Biochemist: The target is the flagellar protein FliT from Psychrosphaera, or possibly one domain of it: MITLDTLKQDFKSALESAEAERIQQVLESFDKTCRLLIEQEDDVNNKKIIIEACLQLQKNWELQIIQLKAKVKGELADIRNNGKKIKKYLTSY

The starting binder is an antibody Fv: VH: EVQLVESGGGLVQPGGSLRLSCAASGFDFEYYNIHWVRQAPGKGLEWVAYIFPYQGSTSYADSVKGRFTISADTSKNTAYLQMNSLRAEDTAVYYCARALGLFPLFGGGAFDYWGQGTLVTVSS VL: DIQMTQSPSSLSASVGDRVTITCRASQSIGSYLAWYQQKPGKAPKLLIYSASSLESGVPSRFSGSRSGTDFTLTISSLQPEDFATYYCQQYLSGYSPTFGQGTKVEIK

Where do they meet?

Structural biologist: On a mostly helical surface. CDR-H3 lies against target F30, C34, I51, C54 and L55, with CDR-H1 and CDR-H2 alongside, while VL reaches target E21, Q24, E28, S92 and Y93. All structures and outcomes here come from computation, not experiment. Numbering is sequential along each chain; binder residues carry VH or VL, and the rest are the target's.

Biochemist: Does VH L100K+G101L weaken or strengthen binding?

Structural biologist: Neither; predicted binding is steady, so the starting design remains our baseline. In CDR-H3, lysine keeps the backbone hydrogen bond to R35, which needs no particular side chain. VH L101 rests against D31, which glycine only grazed, but contacts also rearrange nearby, with VH F106 leaving Q58 and W61.

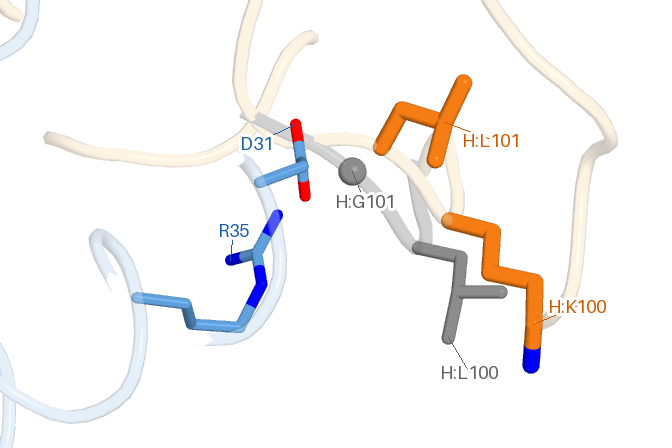
VH L100K+G101L beside target D31 and R35, with old side chains gray, new ones orange and target residues blue. Only one of the repeated predictions is pictured each time, with dashes for its possible hydrogen bonds; the description keeps to bonds found in a majority of the models.

Biochemist: Would VH I34M+F52Y strengthen the binder's grip?

Structural biologist: No, the predicted grip is far weaker. In the baseline, VH I34 in CDR-H1 has no lasting target contact, and VH F52 in CDR-H2 just brushes I51 and L55. The mutant cannot be placed reliably, so contacts don't explain the loss.

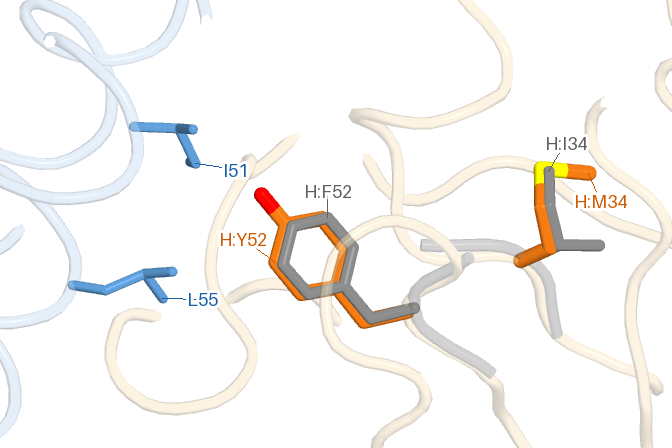
VH I34M+F52Y laid onto the baseline pose, with target I51 and L55.

Biochemist: What happens to binding in the VH F52L+Y54E mutant?

Structural biologist: It is predicted to go down. VH Y54 in CDR-H2 normally lies against I51, E52 and L55 and hydrogen-bonds to E52. Glutamate there might repel E52, and both edits remove aromatic rings, but this is inference, since the mutant's placement is uncertain.

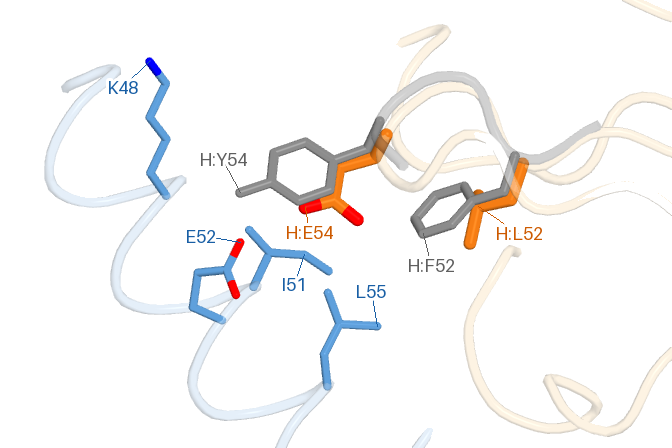
VH F52L+Y54E laid onto the baseline pose, with target I51, E52 and L55.

Biochemist: With VH Q55D+L100K, would the complex be more or less stable?

Structural biologist: About equally stable, as modelled. Aspartate gives up glutamine's contact with L55 in CDR-H2, and lysine this time loses the backbone bond to R35. VH Y31 gains its own backbone bond to R35, which may compensate. The baseline stands.

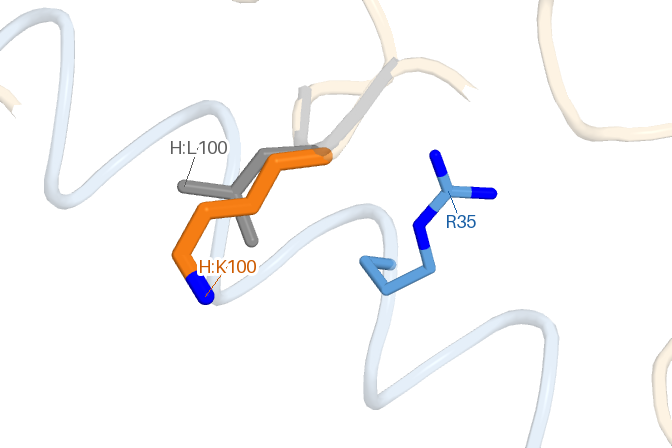
VH L100K beside target R35.

Biochemist: Does VH Y31E + VL S28A weaken or strengthen binding?

Structural biologist: It weakens predicted binding. In CDR-H1, tyrosine leans on I38, K47 and I51; glutamate keeps both isoleucine contacts and forms a salt bridge with K47. In CDR-L1, alanine mostly loses serine's contact with S92, and VL Y32 leaves Y93. Perhaps the charge pair cannot repay the lost ring and looser VL contacts.

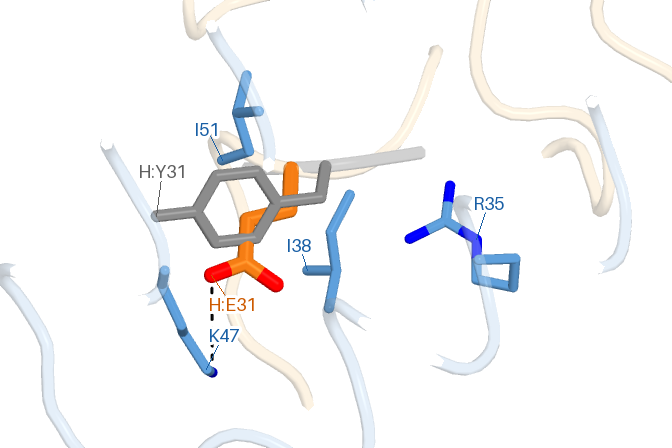
VH Y31E with target R35, I38, K47 and I51.

Biochemist: Would VH L105I+F106Y strengthen the grip?

Structural biologist: No, computed binding stays roughly where it was, and neither CDR-H3 edit is kept. Isoleucine largely withdraws from E62. Tyrosine holds L27, F30 and Q58 as phenylalanine did, losing W61 but hydrogen-bonding to the Q58 backbone. Either ring seems to fit.

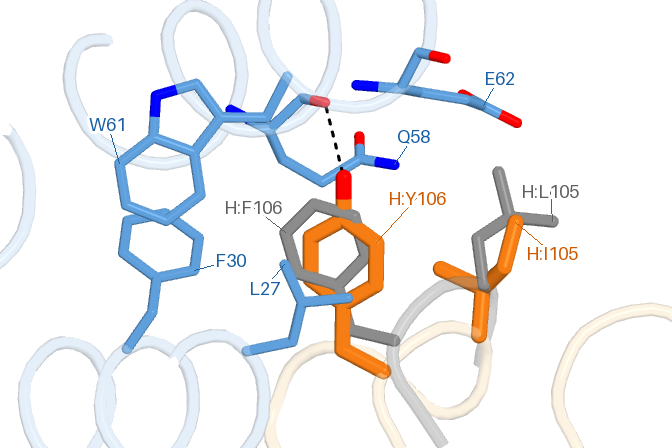
VH L105I+F106Y with target L27, F30, Q58, W61 and E62.

Biochemist: What happens to binding with VH G109Y + VL G30L?

Structural biologist: It is predicted to go up, and both edits enter the baseline. In CDR-L1, glycine only skimmed Q24 and S92, whereas leucine settles against A20 and Y93. Burying that nonpolar surface plausibly helps. VH position 109 in CDR-H3 has no persistent target contact before or after, but an indirect contribution can't be excluded. Meanwhile, VH F106 slips off F30 and W61.

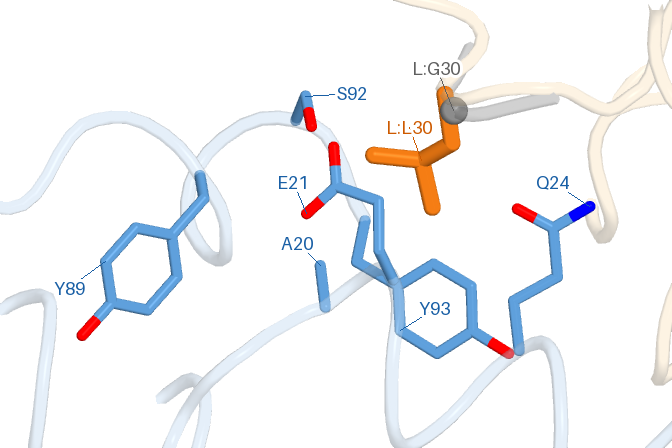
VL G30L with target A20, Q24, S92 and Y93.

Biochemist: If VH Y32Q+F103L went in, would the complex be more or less stable?

Structural biologist: Less stable, by prediction. In CDR-H1, glutamine trades tyrosine's hydrogen bond to E39 and packing against R35 for a hydrogen bond to R35. VH R98 also comes near R35, positive beside positive. In CDR-H3, leucine keeps phenylalanine's partners, F30, C34, C54, L55 and Q58, but may fill the space less well. Either edit could be responsible.

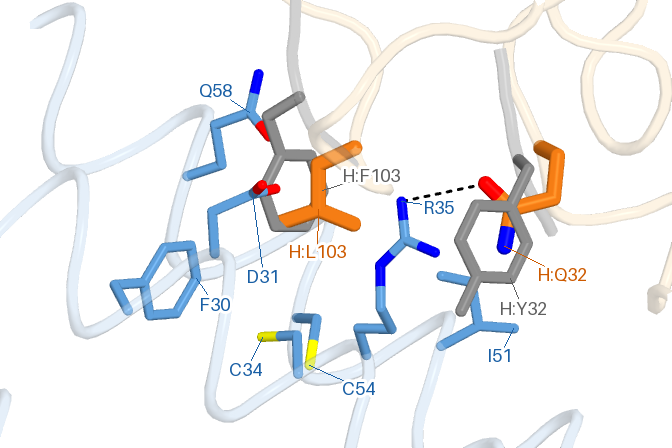
VH Y32Q+F103L with target F30, C34, R35, C54 and Q58.

Biochemist: Does VH D28W+G101H weaken or strengthen binding?

Structural biologist: It weakens binding in the model. VH D28 in CDR-H1 forms a salt bridge with K47, while tryptophan merely rests against V44 and K47. Histidine adds contact with D31 that glycine scarcely made. The extra bulk may be a poor exchange for the charge pair.

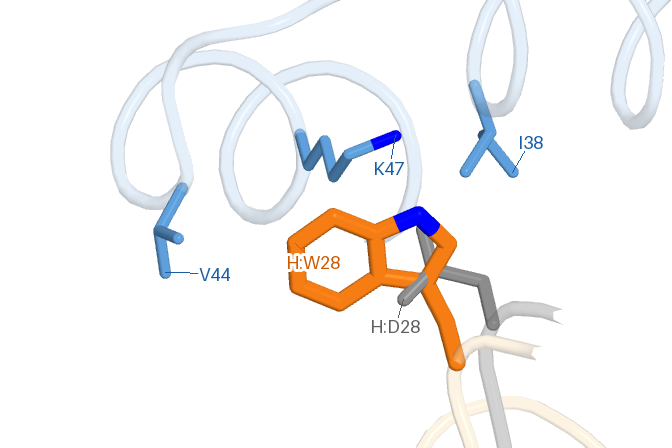
VH D28W with target I38, V44 and K47.

Biochemist: Would VH F103H + VL L30Y strengthen the grip?

Structural biologist: No, it is expected to weaken it. Histidine loses phenylalanine's whole hydrophobic cluster, making just a backbone hydrogen bond to Q58, and tyrosine leaves leucine's A20 and Y93 for Q24. The binder shifts, and the K47 salt bridge breaks. A polar ring probably suits that greasy patch poorly, though the edits aren't separated.

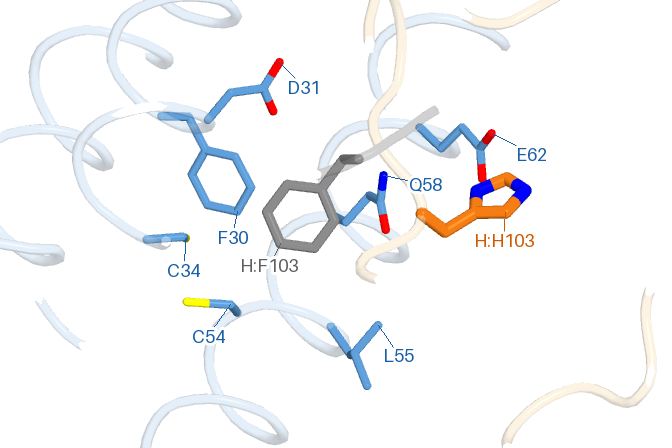
VH F103H with target F30, D31, C34, C54, L55 and Q58.

Biochemist: What happens to binding with VH D28A + VL S50G?

Structural biologist: Predicted binding goes down. Alanine cannot form the salt bridge to K47, and glycine in CDR-L2 lacks the hydroxyl that bonded to E28. Both mutants replacing VH D28 fare worse, suggesting its charge matters, although each carries another edit.

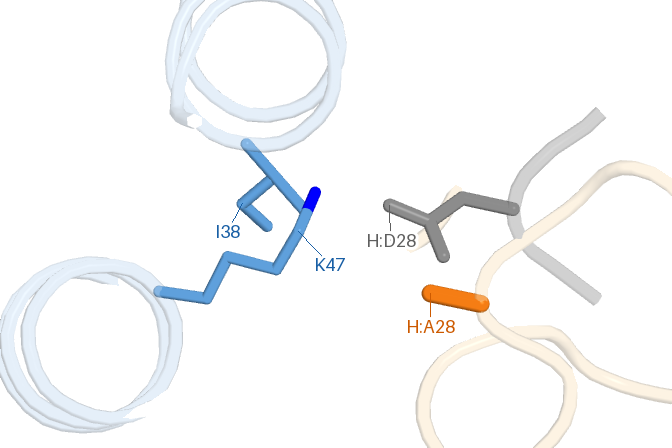
VH D28A with target I38 and K47.

Biochemist: Would VH Y31L+L100F make the complex more or less stable?

Structural biologist: Much less stable, as computed. Leucine retains I38 and I51 but loses tyrosine's contact with K47, while phenylalanine keeps the backbone bond to R35. The binder moves, and VH F103 loses both C34 and its backbone bond to D31. That disturbance may matter more than the local changes.

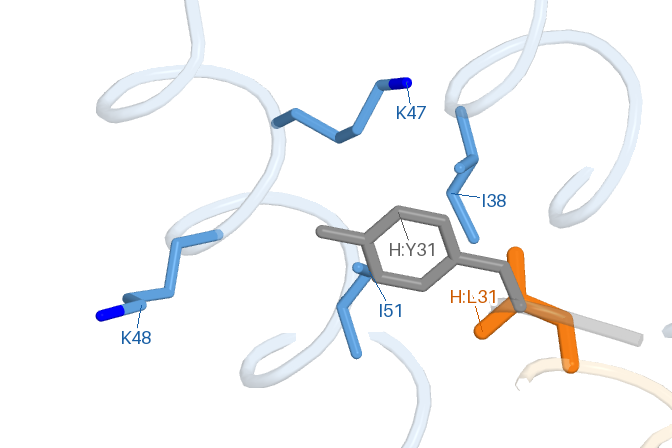
VH Y31L with target I38, K47, K48 and I51.

Biochemist: Does VH L100Q+L105G weaken or strengthen binding?

Structural biologist: It strengthens predicted binding, and both edits join the baseline. Each actually gives up a contact: glutamine the backbone bond to R35, and glycine the packing against E62. However, VH Y31 picks up a backbone bond to R35, and VH F106 regains F30 and W61. CDR-H3 may now seat that ring better, though neither edit can take sole credit.

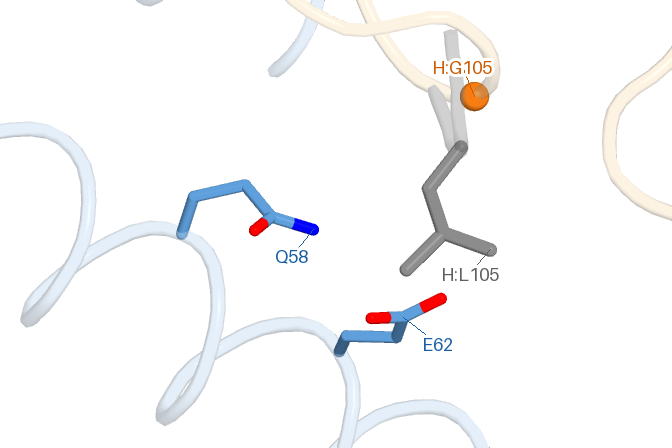
VH L105G with target Q58 and E62.

Biochemist: Would VL E55Q+L92Y strengthen the grip?

Structural biologist: Yes, the modelled grip strengthens, and both are carried forward. VL L92 in CDR-L3 has no lasting contact in the current baseline. Tyrosine lies against target Y93 and hydrogen-bonds to the backbone of S92 and Y93, a natural use for a ring bearing a hydroxyl. That is the likelier explanation, since VL position 55 in CDR-L2 doesn't engage the target either way, but it isn't isolated.

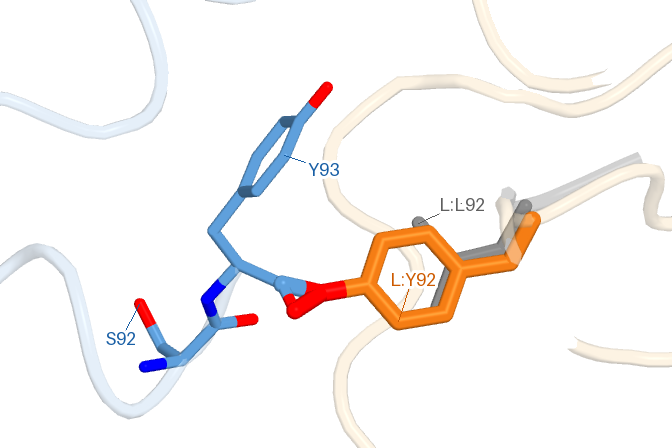
VL L92Y with target S92 and Y93.

Biochemist: What happens to binding in the VH Q100R+F103Y mutant?

Structural biologist: It is predicted to fall sharply, and no dependable pose emerges. Arginine might repel R35, which glutamine only grazes, though lysine was tolerated there earlier. Tyrosine might push a hydroxyl into the nonpolar patch around F30, C34 and C54. Both ideas are conjecture.

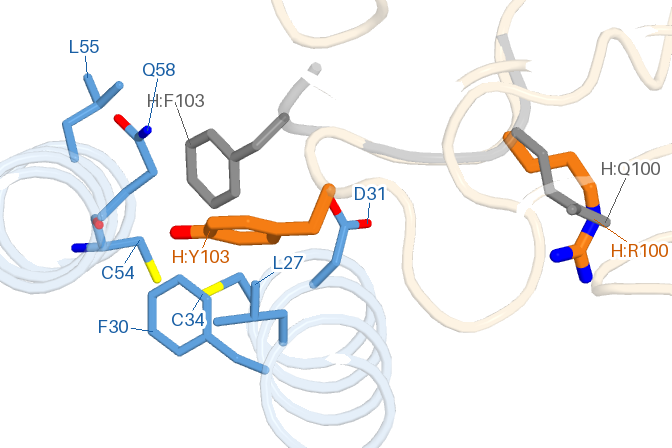
VH Q100R+F103Y laid onto the baseline pose, with target F30, D31, C34, C54, L55 and Q58.

Biochemist: With VH Y54S + VL S50H, would the complex be more or less stable?

Structural biologist: Far less stable, by prediction. Serine hardly reaches I51 and loses tyrosine's packing against E52 and L55, along with the E52 hydrogen bond. Histidine touches E28 without the hydrogen bond VL S50 made. New contacts from VH F52 to I51 and VH L102 to I38 apparently don't make up for it.

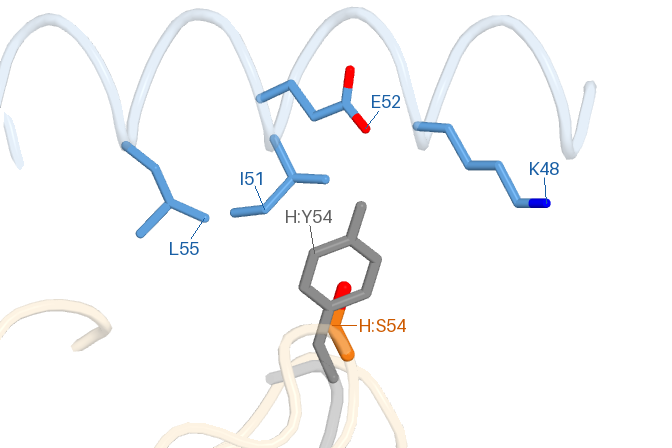
VH Y54S with target K48, I51, E52 and L55.

Biochemist: Which design comes out best overall?

Structural biologist: The one carrying VH L100Q+L105G+G109Y and VL G30L+E55Q+L92Y: VH: EVQLVESGGGLVQPGGSLRLSCAASGFDFEYYNIHWVRQAPGKGLEWVAYIFPYQGSTSYADSVKGRFTISADTSKNTAYLQMNSLRAEDTAVYYCARAQGLFPGFGGYAFDYWGQGTLVTVSS VL: DIQMTQSPSSLSASVGDRVTITCRASQSILSYLAWYQQKPGKAPKLLIYSASSLQSGVPSRFSGSRSGTDFTLTISSLQPEDFATYYCQQYYSGYSPTFGQGTKVEIK

Its predicted binding is far better than the starting design's, with moderate confidence in the modelled interface.

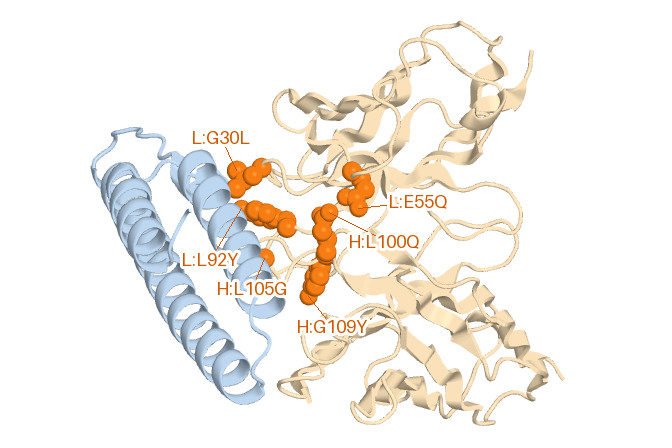
The final complex, with the target pale blue, the binder pale orange and side chains that differ from the start as orange spheres.

Biochemist: So what does this target want from a binder?

Structural biologist: The edits come in pairs, so preferences at single positions are inferred. The predictions favor an aromatic core: phenylalanine at VH 103 against F30, C34, C54 and L55, phenylalanine or tyrosine at VH 106 by L27 and F30, and tyrosines at VH 31 and VH 54 around I51. Around that, they favor matched polar partners: VH D28 with K47, VH Y32 with E39, VH Y54 with E52 and VL S50 with E28.

They also favor reaching target Y93, with leucine at VL 30 and a hydrogen-bonding tyrosine at VL 92. Not every position needs a firm contact, as glutamine at VH 100 together with glycine at VH 105 shows. They disfavor smaller or more polar replacements for VH F103, stripping the rings from VH Y31 or VH Y54, breaking those polar pairs, and combinations that shift the binder away from its hydrophobic contacts.